Scientist: The target is the pyridoxamine 5'-phosphate oxidase putative domain-containing protein from Nocardia.

Target sequence: MNPEVKTDELARVIADYDLAHLITVGDNSLPRVVPVHPVPHSGRLHVPAPGSHTRDNVAARPAVSLVWAPREPTGYSLIVDGLGTLEDDQLVIAPTRAILHRVAAPGQVAAEGECGNDCRVIPL

Starting minibinder: GPDVFDPEEFFRQFPPEVVPDAIYALRQARQAGYTSARGIRRFLISYLRIRDPNEDFRNNDADDDN

Here is the predicted structure of the unmutated complex.
Amino acid sequence: MNPEVKTDELARVIADYDLAHLITVGDNSLPRVVPVHPVPHSGRLHVPAPGSHTRDNVAARPAVSLVWAPREPTGYSLIVDGLGTLEDDQLVIAPTRAILHRVAAPGQVAAEGECGNDCRVIPL
Amino acid sequence: GPDVFDPEEFFRQFPPEVVPDAIYALRQARQAGYTSARGIRRFLISYLRIRDPNEDFRNNDADDDN
């Protein structure tokens, strides 16, 4: 089920997490990984005051990812893919995919062609 | 000096109702690795403008904002 007002759902999920890591793509496909606290606002995720190398990467290659670790050993990772733009002194990320991911319980068998883990797509 | 962030000095410019959000943002800046006074101020102003874009937050670097 995918309610139309779900742009708020990602924001509500993010509120349950703490520090994220932002992945941006550098020259020669080298990833850069930096700690961030993205701020949800009006359907976008805002990273305040991004560093210069992060800014350079996004200006050249806008595809980015965010990962939040689970807060508890049995909790979900939150993974958000998106497209970044630089506005004022912010990196503004338009999410394109958001997934809650947890390792499958012992003994779980993946359905045909499906991820063997507990994966939940967050509607955008 | 400008090398050390002084929270009391910085928060003095805000109305009392904004200060709890600014304190939360300071924790976020430190977790994200901002350690210089200039970097922390830059982060805080950027953060607060996201949450309250119509608020007038002064940058201590005069009126030249990033």
């Amino acid at each position: 089920m995918n309610p139309e007002v779900k742009t708020d759902e990602l924001a509500r999920v993010i509120a349950d997490y703490d520090l994220a890591h932002l992945i941006t793509v550098g020259d020669n496909s080298l990833p850069r990984v930096v700690p961030v606290h993205p701020v949800p606002h009006s359907g976008r995720l805002h990273v305040p005051a991004p560093g210069s190398h992060t800014r350079d990467n996004v200006a050249a290659r806008p595809a980015v990812s965010l990962v939040w670790a689970p807060r508890e050993p049995t909790g979900y990772s939150l993974i958000v893919d998106g497209l970044g733009t630089l506005e004022d002194d912010q990196l503004v990320i338009a999410p394109t995919r958001a997934i809650l991911h947890r390792v499958a319980a012992p003994g779980q068998v993946a359905a045909e062609g499906e991820c063997g883990n507990d994966c939940r797509v967050i509607p955008l | 000096g400008p090398d050390v962030f002084d929270p009391e000095e910085f928060f003095r410019q805000f109305p009392p109702e904004v200060v709890p959000d600014a304190i939360y943002a300071l924790r976020q800046a430190r977790q994200a690795g901002y350690t210089s006074a200039r970097g922390i101020r830059r982060f805080l102003i950027s953060y607060l403008r996201i949450r309250d874009p119509n608020e007038d937050f002064r940058n201590n670097d005069a009126d030249d904002d990033n």

All structures and effects on binding here are computed predictions, not measurements.

The first variant pairs Q28R with I50R. In the binder, Q28 on helix 2 rests against target H37, while I50 on helix 3 nestles among target V39, H41, H46, P48 and Q90. Suppose both swaps are present. Is this a poorer binder?

Colleague: Yes, it is predicted to be far poorer, so the start remains the running best. No reliable bound arrangement emerges. A long, charged arginine may suit I50's largely nonpolar contacts badly, but this pair cannot tell us how much each swap matters.

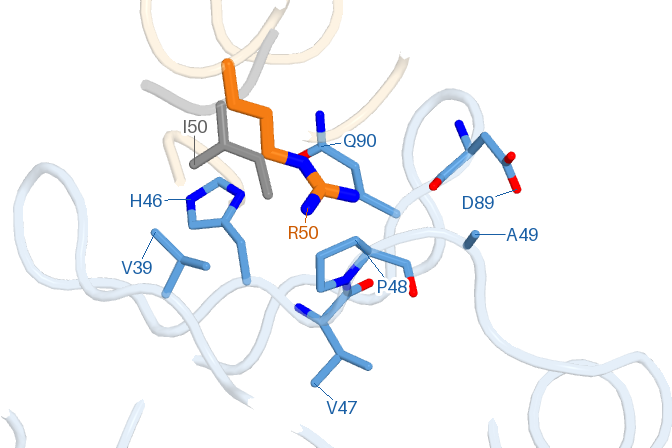
Binder I50R is overlaid on the earlier pose, old side chain gray and new orange, with target V39, H46, P48 and Q90 in blue. Only one of the repeated predictions is pictured each time, with dashes for its possible hydrogen bonds; only those that persist from model to model count as bonds in the text.

Scientist: I50S alone puts a small polar residue in that same spot between target V39 and P48. Does it cost us any binding?

Colleague: Yes, a great deal of predicted binding is lost, and the binder's placement becomes uncertain. Serine is probably too short and too polar to cover the surface that isoleucine buries.

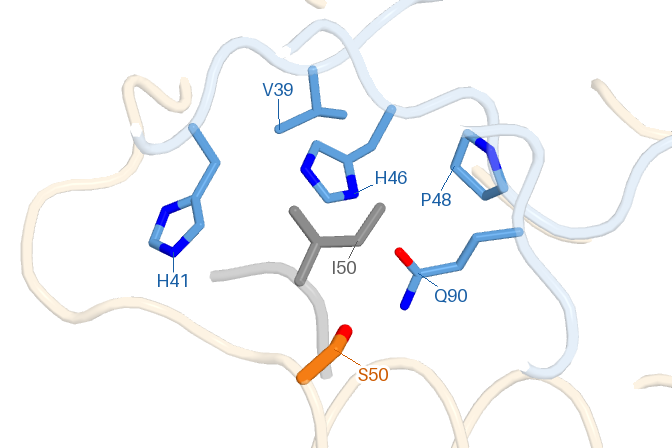
Binder I50S is overlaid on the earlier pose among target V39, H41, H46, P48 and Q90.

Scientist: Y34, in a binder loop, lies against target A49 and hydrogen-bonds to its backbone. After Y34P, does the binder bind more or less avidly?

Colleague: Much less avidly, the prediction suggests, with no trustworthy pose. Proline has neither the aromatic ring nor the hydroxyl, and it restricts the backbone, so it may both remove the contact and reshape the loop.

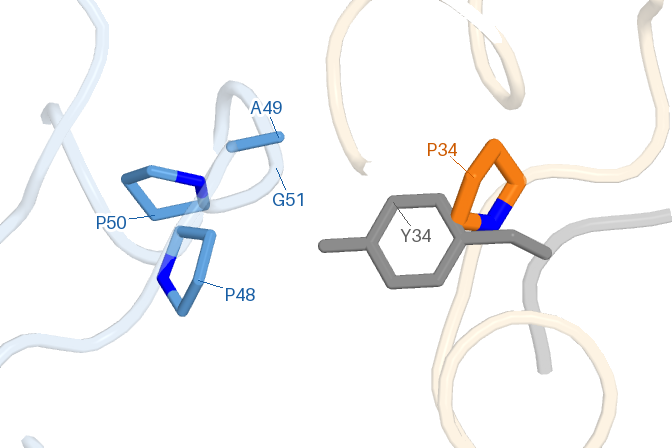
Binder Y34P is shown with target P48, A49, P50 and G51.

Scientist: Binder S46, on helix 3, sits against target P48 and A49 and hydrogen-bonds to the backbone of A49 and D89. Would S46R compromise the binder's hold?

Colleague: Yes, the modelled hold is badly compromised, and no dependable complex forms. Serine's small size lets a helix approach the target backbone closely, and there is probably no room for arginine.

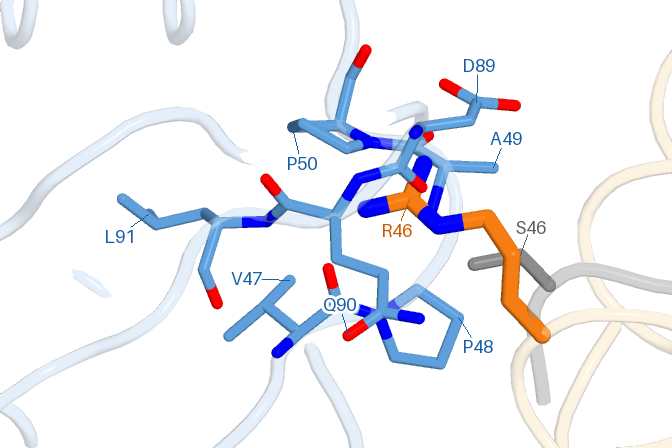
Binder S46R is superimposed on the earlier pose near target P48, A49, D89 and Q90.

Scientist: On binder helix 2, Q31 hydrogen-bonds to target D18 and H37 and also leans on that histidine. Would the binder bind better or worse after Q31Y?

Colleague: Far worse, as predicted, and its position is unresolved. Glutamine's amide can donate and accept hydrogen bonds at once. A bulky, rigid tyrosine probably cannot reproduce that geometry.

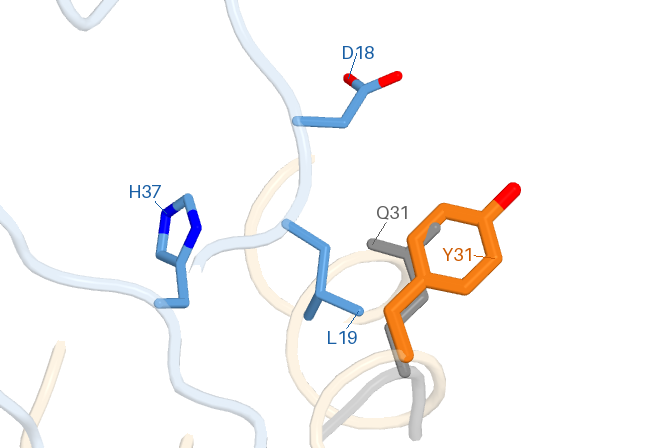
Binder Q31Y is shown with target D18, L19 and H37.

Scientist: I50M keeps a hydrophobic side chain at the target patch around V39, H46 and P48. Does it improve binding, or is it a liability?

Colleague: It's a large predicted liability, again without a credible pose. Being hydrophobic is apparently not enough. Methionine is longer, unbranched and more flexible, so the patch may prefer a compact shape.

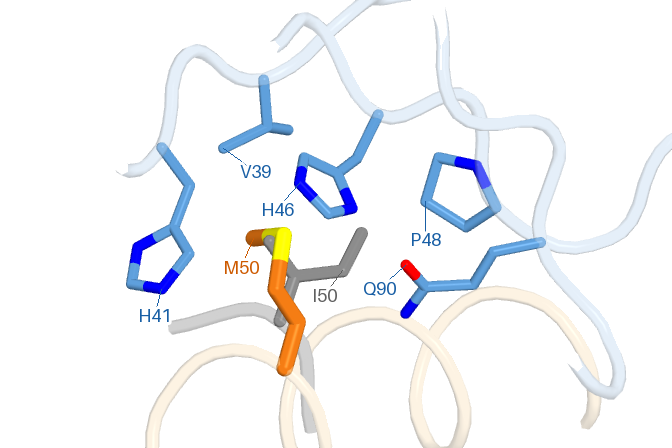
Binder I50M appears among target V39, H41, H46, P48 and Q90.

Scientist: Suppose I50E is present, placing an acid where isoleucine touches target H41, H46 and their neighbours. Would this become a poorer binder?

Colleague: Yes, a far poorer one in the prediction, with no settled placement. Histidines are often uncharged, so they may offer little compensation for burying a carboxylate beside target V39 and P48. The start is still the running best.

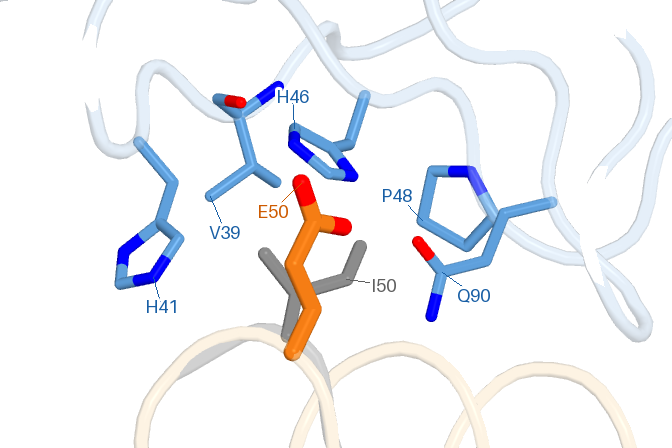
Binder I50E is overlaid on the earlier pose with target V39, H41, H46 and P48.

Scientist: Binder F43, on helix 3, rests against target P48. Does F43Y cost us anything in binding?

Colleague: No, it gains predicted binding and becomes the running best. Y43 keeps the contact with target P48 and also reaches A49. Aromatic rings pair well with proline, and the added hydroxyl probably extends the contact surface without disturbing that fit.

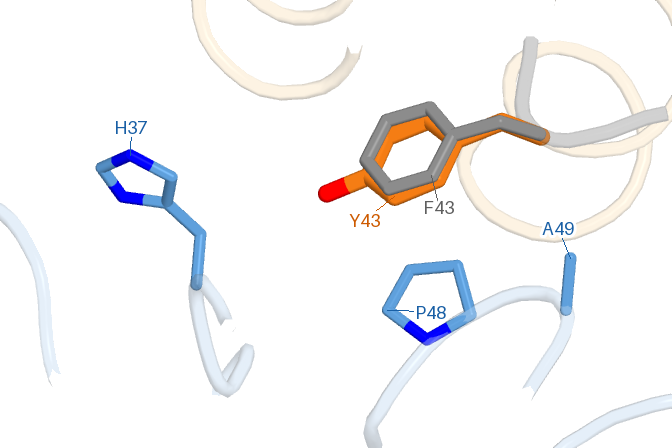
Binder F43Y is shown with target H37, P48 and A49.

Scientist: With Y43 carried forward, D52A changes a binder loop residue that has no lasting contact with the target. Does the binder then bind more or less avidly?

Colleague: Apparently neither; computed binding is about the same, and the swap is not kept. A52 makes no consistent contact either, which suggests the aspartate contributes little.

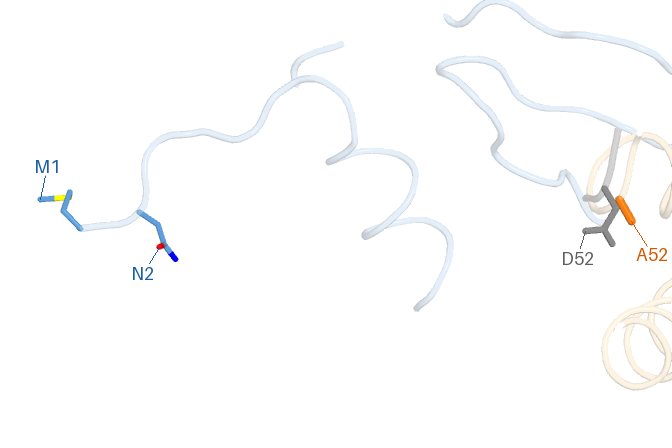
Binder D52A is shown with target M1 and N2.

Scientist: Now I50R comes alone, replacing the isoleucine that meets target V39, P48 and their neighbours. Would it compromise the hold of the Y43 design?

Colleague: Yes, the predicted hold is severely weakened, and the binder cannot be placed reliably. Here the arginine does the damage without Q28R, probably because both its length and its charge are mismatched to the patch.

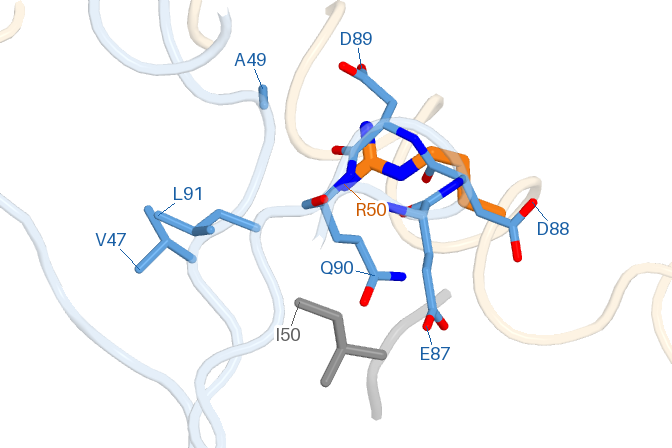
Binder I50R is superimposed on the earlier pose near target V47, A49, D89 and Q90.

Scientist: The next variant combines Y24E and R51L. Binder Y24, on helix 2, has no regular target contact, and R51, on helix 3, only grazes target V39. Would it bind better or worse?

Colleague: Better, by prediction, and both swaps join Y43 in the running best. E24 still has no regular contact, while L51 brushes target V39 and H41. Leucine may suit the edge of that patch better than arginine, but such light contacts explain little, and neither swap can take the credit alone.

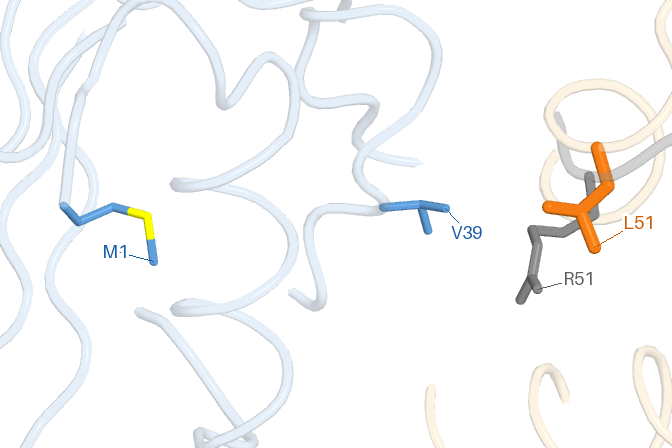
Binder R51L is shown with target M1 and V39.

Scientist: Binder R42, on helix 3, forms a salt bridge with target D89, presses against A49 and D89, and hydrogen-bonds to the backbone of A49 and P50. It also lies near the like charge of target R55. Does R42L improve binding, or is it a liability?

Colleague: It's a major liability in the prediction. L42 only skims target A49, the binder shifts, and binder S46 loses its packing against A49. The salt bridge and hydrogen bonds seem to be worth much more than any relief from repulsion by target R55.

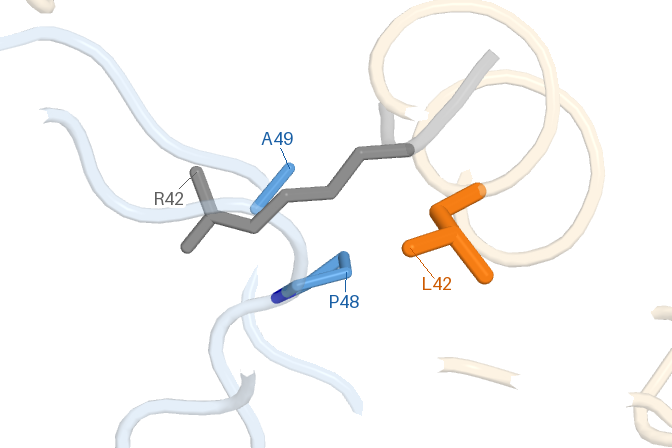
Binder R42L is shown with target P48 and A49, with the old binder overlaid on the new pose.

Scientist: Suppose Q28H and R42H are both present. Binder Q28 touches target H37, and R42 links target D89 with the backbone at A49 and P50. Would this be a poorer binder?

Colleague: Yes, it is expected to be much poorer, and no convincing pose appears. Histidine is shorter than arginine and mostly neutral, so it probably cannot maintain that link. The effect of Q28H can't be separated out.

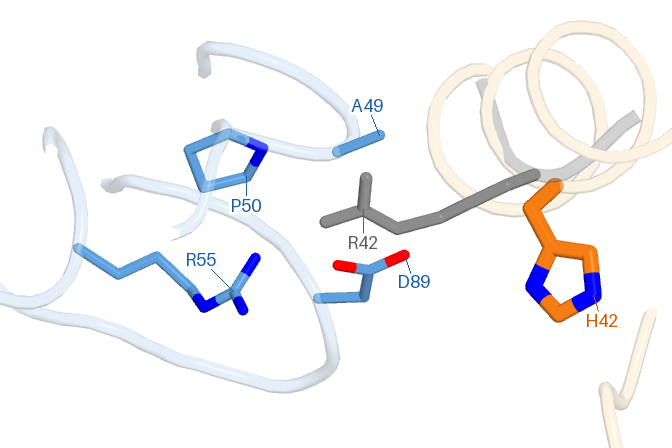
Binder R42H is overlaid on the earlier pose with target A49, P50, R55 and D89.

Scientist: R42W with Y43V replaces both the binder's partner for target D89 and its ring against target P48 and A49. Does that cost us binding?

Colleague: Yes, the computed loss is large, and the bound arrangement is uncertain. Tryptophan cannot form the salt bridge, while valine has less reach than tyrosine and is a modest helix former. Either swap or both could be responsible.

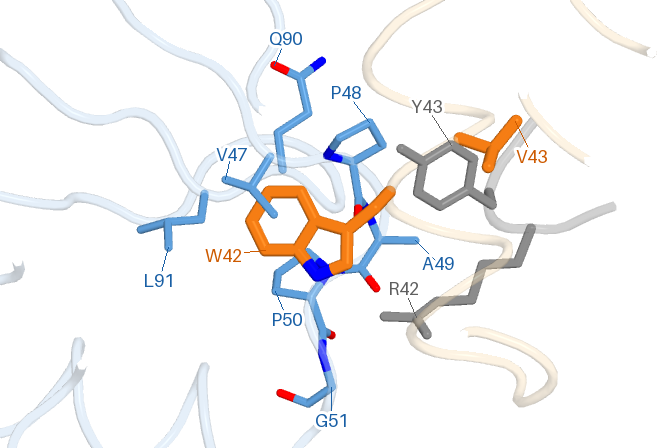
Binder R42W and Y43V are overlaid on the earlier pose near target P48, A49, P50 and Q90.

Scientist: In the running best, binder Y34 hydrogen-bonds to the backbone of target A49, and R42 pairs with target D89. After Y34K and R42D together, is binding more or less avid?

Colleague: Far less avid, as modelled, with no clear placement. D42 would bring a negative charge toward target D89, and lysine may not reproduce the tyrosine's hydrogen bond. Both are plausible causes, though neither is isolated.

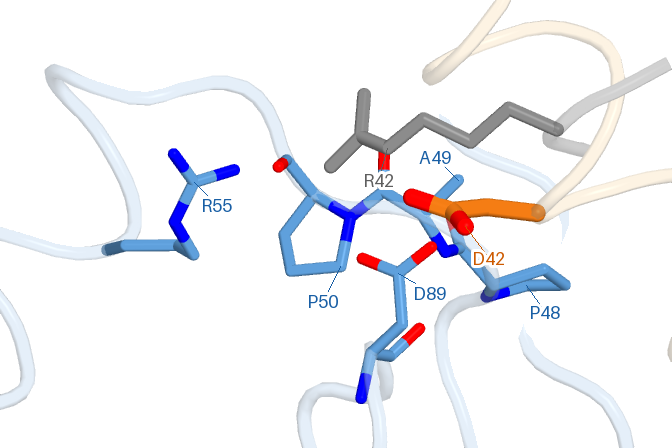
Binder R42D is superimposed on the earlier pose with target A49, P50, R55 and D89.

Scientist: S46R now goes into the design carrying E24, Y43 and L51. The serine still sits against target P48 and A49, bonded to the backbone of A49 and D89. Would the swap compromise the hold here?

Colleague: Yes, the predicted hold is again far weaker, and no reliable pose results. The gains elsewhere do not rescue it, which fits the idea that space here is tight.

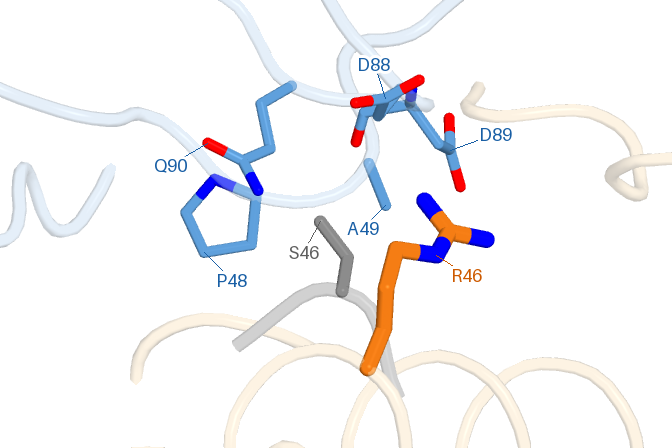
Binder S46R is overlaid on the earlier pose with target P48, A49, D88, D89 and Q90.

Scientist: Binder D52 still has no stable target contact from its loop. Would the binder bind better or worse after D52Y?

Colleague: Better, according to the prediction, so Y52 enters the running best. It makes no stable contact either, so the contacts don't explain the gain. D52A was neutral in an earlier design, which suggests that removing the charge is not the whole reason.

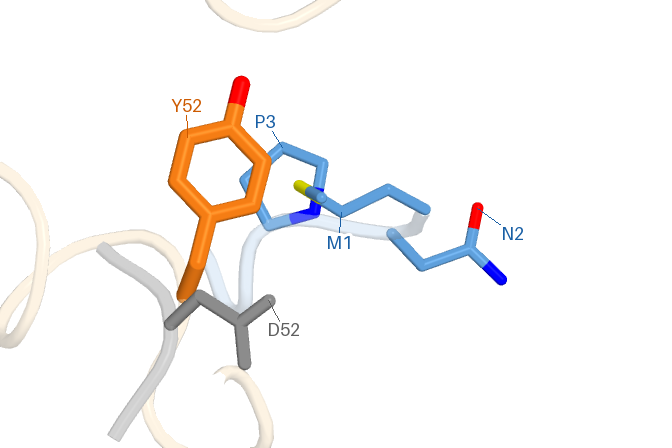
Binder D52Y is shown with target M1, N2 and P3.

Scientist: Nearby, binder loop residue N54 also lacks a persistent target contact. Does N54D improve binding, or is it a liability?

Colleague: Neither; it's predicted to be about neutral and is not carried forward. D54 finds no steady partner, so the added charge probably matters little to the interface.

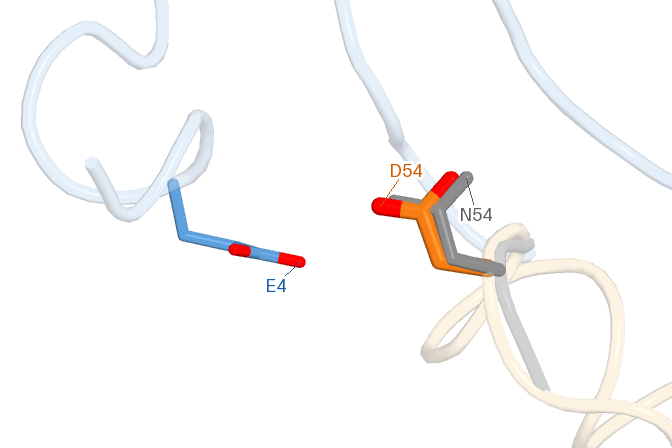
Binder N54D is shown with target E4.

Scientist: Suppose I50L is present, putting an isomer where isoleucine meets target V39, H41, H46, P48 and Q90. Would this become a poorer binder?

Colleague: No, it is predicted to be about as good, though the running best keeps I50. L50 still lies against target V39, H41 and H46 but gives up the packing against P48 and Q90, while binder S46 gains a backbone hydrogen bond with Q90. Of the replacements tried here, only leucine is compact, branched and nonpolar like isoleucine, which probably explains why it is tolerated.

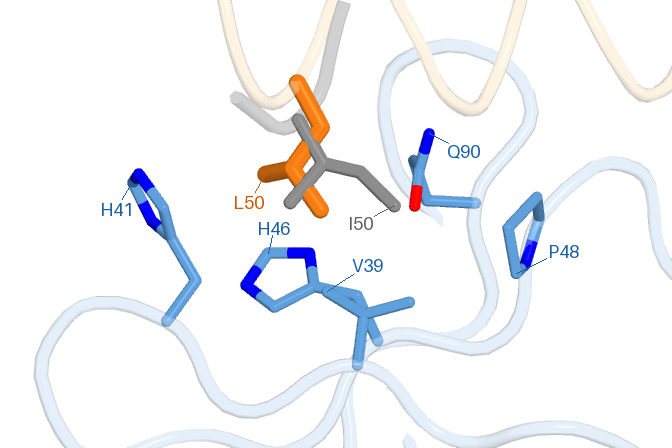
Binder I50L appears among target V39, H41, H46, P48 and Q90.

Scientist: Which design comes out best overall?

Colleague: The one carrying Y24E, F43Y, R51L and D52Y. It is predicted to bind far better than the start, and its interface is modelled with confidence.

Final sequence: GPDVFDPEEFFRQFPPEVVPDAIEALRQARQAGYTSARGIRRYLISYLRILYPNEDFRNNDADDDN

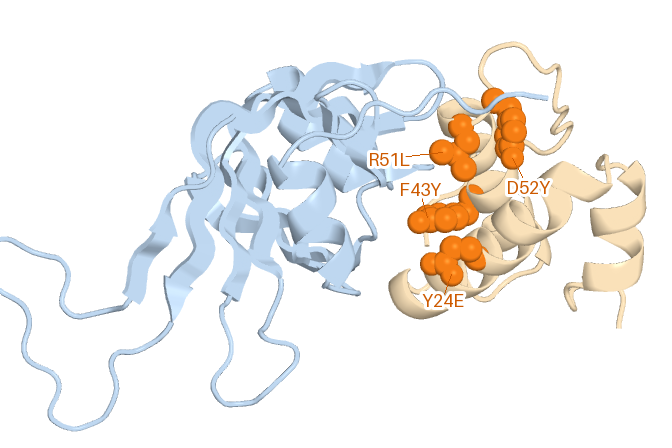
The whole final complex shows the target in pale blue and the binder in pale orange, with side chains that differ from the start as orange spheres.

Scientist: So what does this target want from a binder?

Colleague: The predictions favor a helix fitted closely against target P48, A49 and D89. On that binder helix, they favor arginine at 42 for the salt bridge and backbone hydrogen bonds, tyrosine over phenylalanine at 43, and a small hydrogen-bonding serine at 46. Position 50 calls for a branched hydrophobe, isoleucine or leucine, against target V39, H41 and H46. Binder Y47 also covers target V39 and P48, though no variant tests it.

Outside that helix, they favor keeping binder Y34 against target A49, and binder Q31 between target D18 and H37. In the final model, binder Q28 also touches H37 and binder R27 forms a salt bridge with D18, but neither is tested alone. Binder E24 with L51, and then Y52, improve predicted binding with little or no direct contact, so those gains may not transfer to other designs.

The predictions argue against charged, small polar or long flexible residues at binder position 50, a bulky arginine at 46, proline at 34, tyrosine at 31, and giving up the arginine at 42.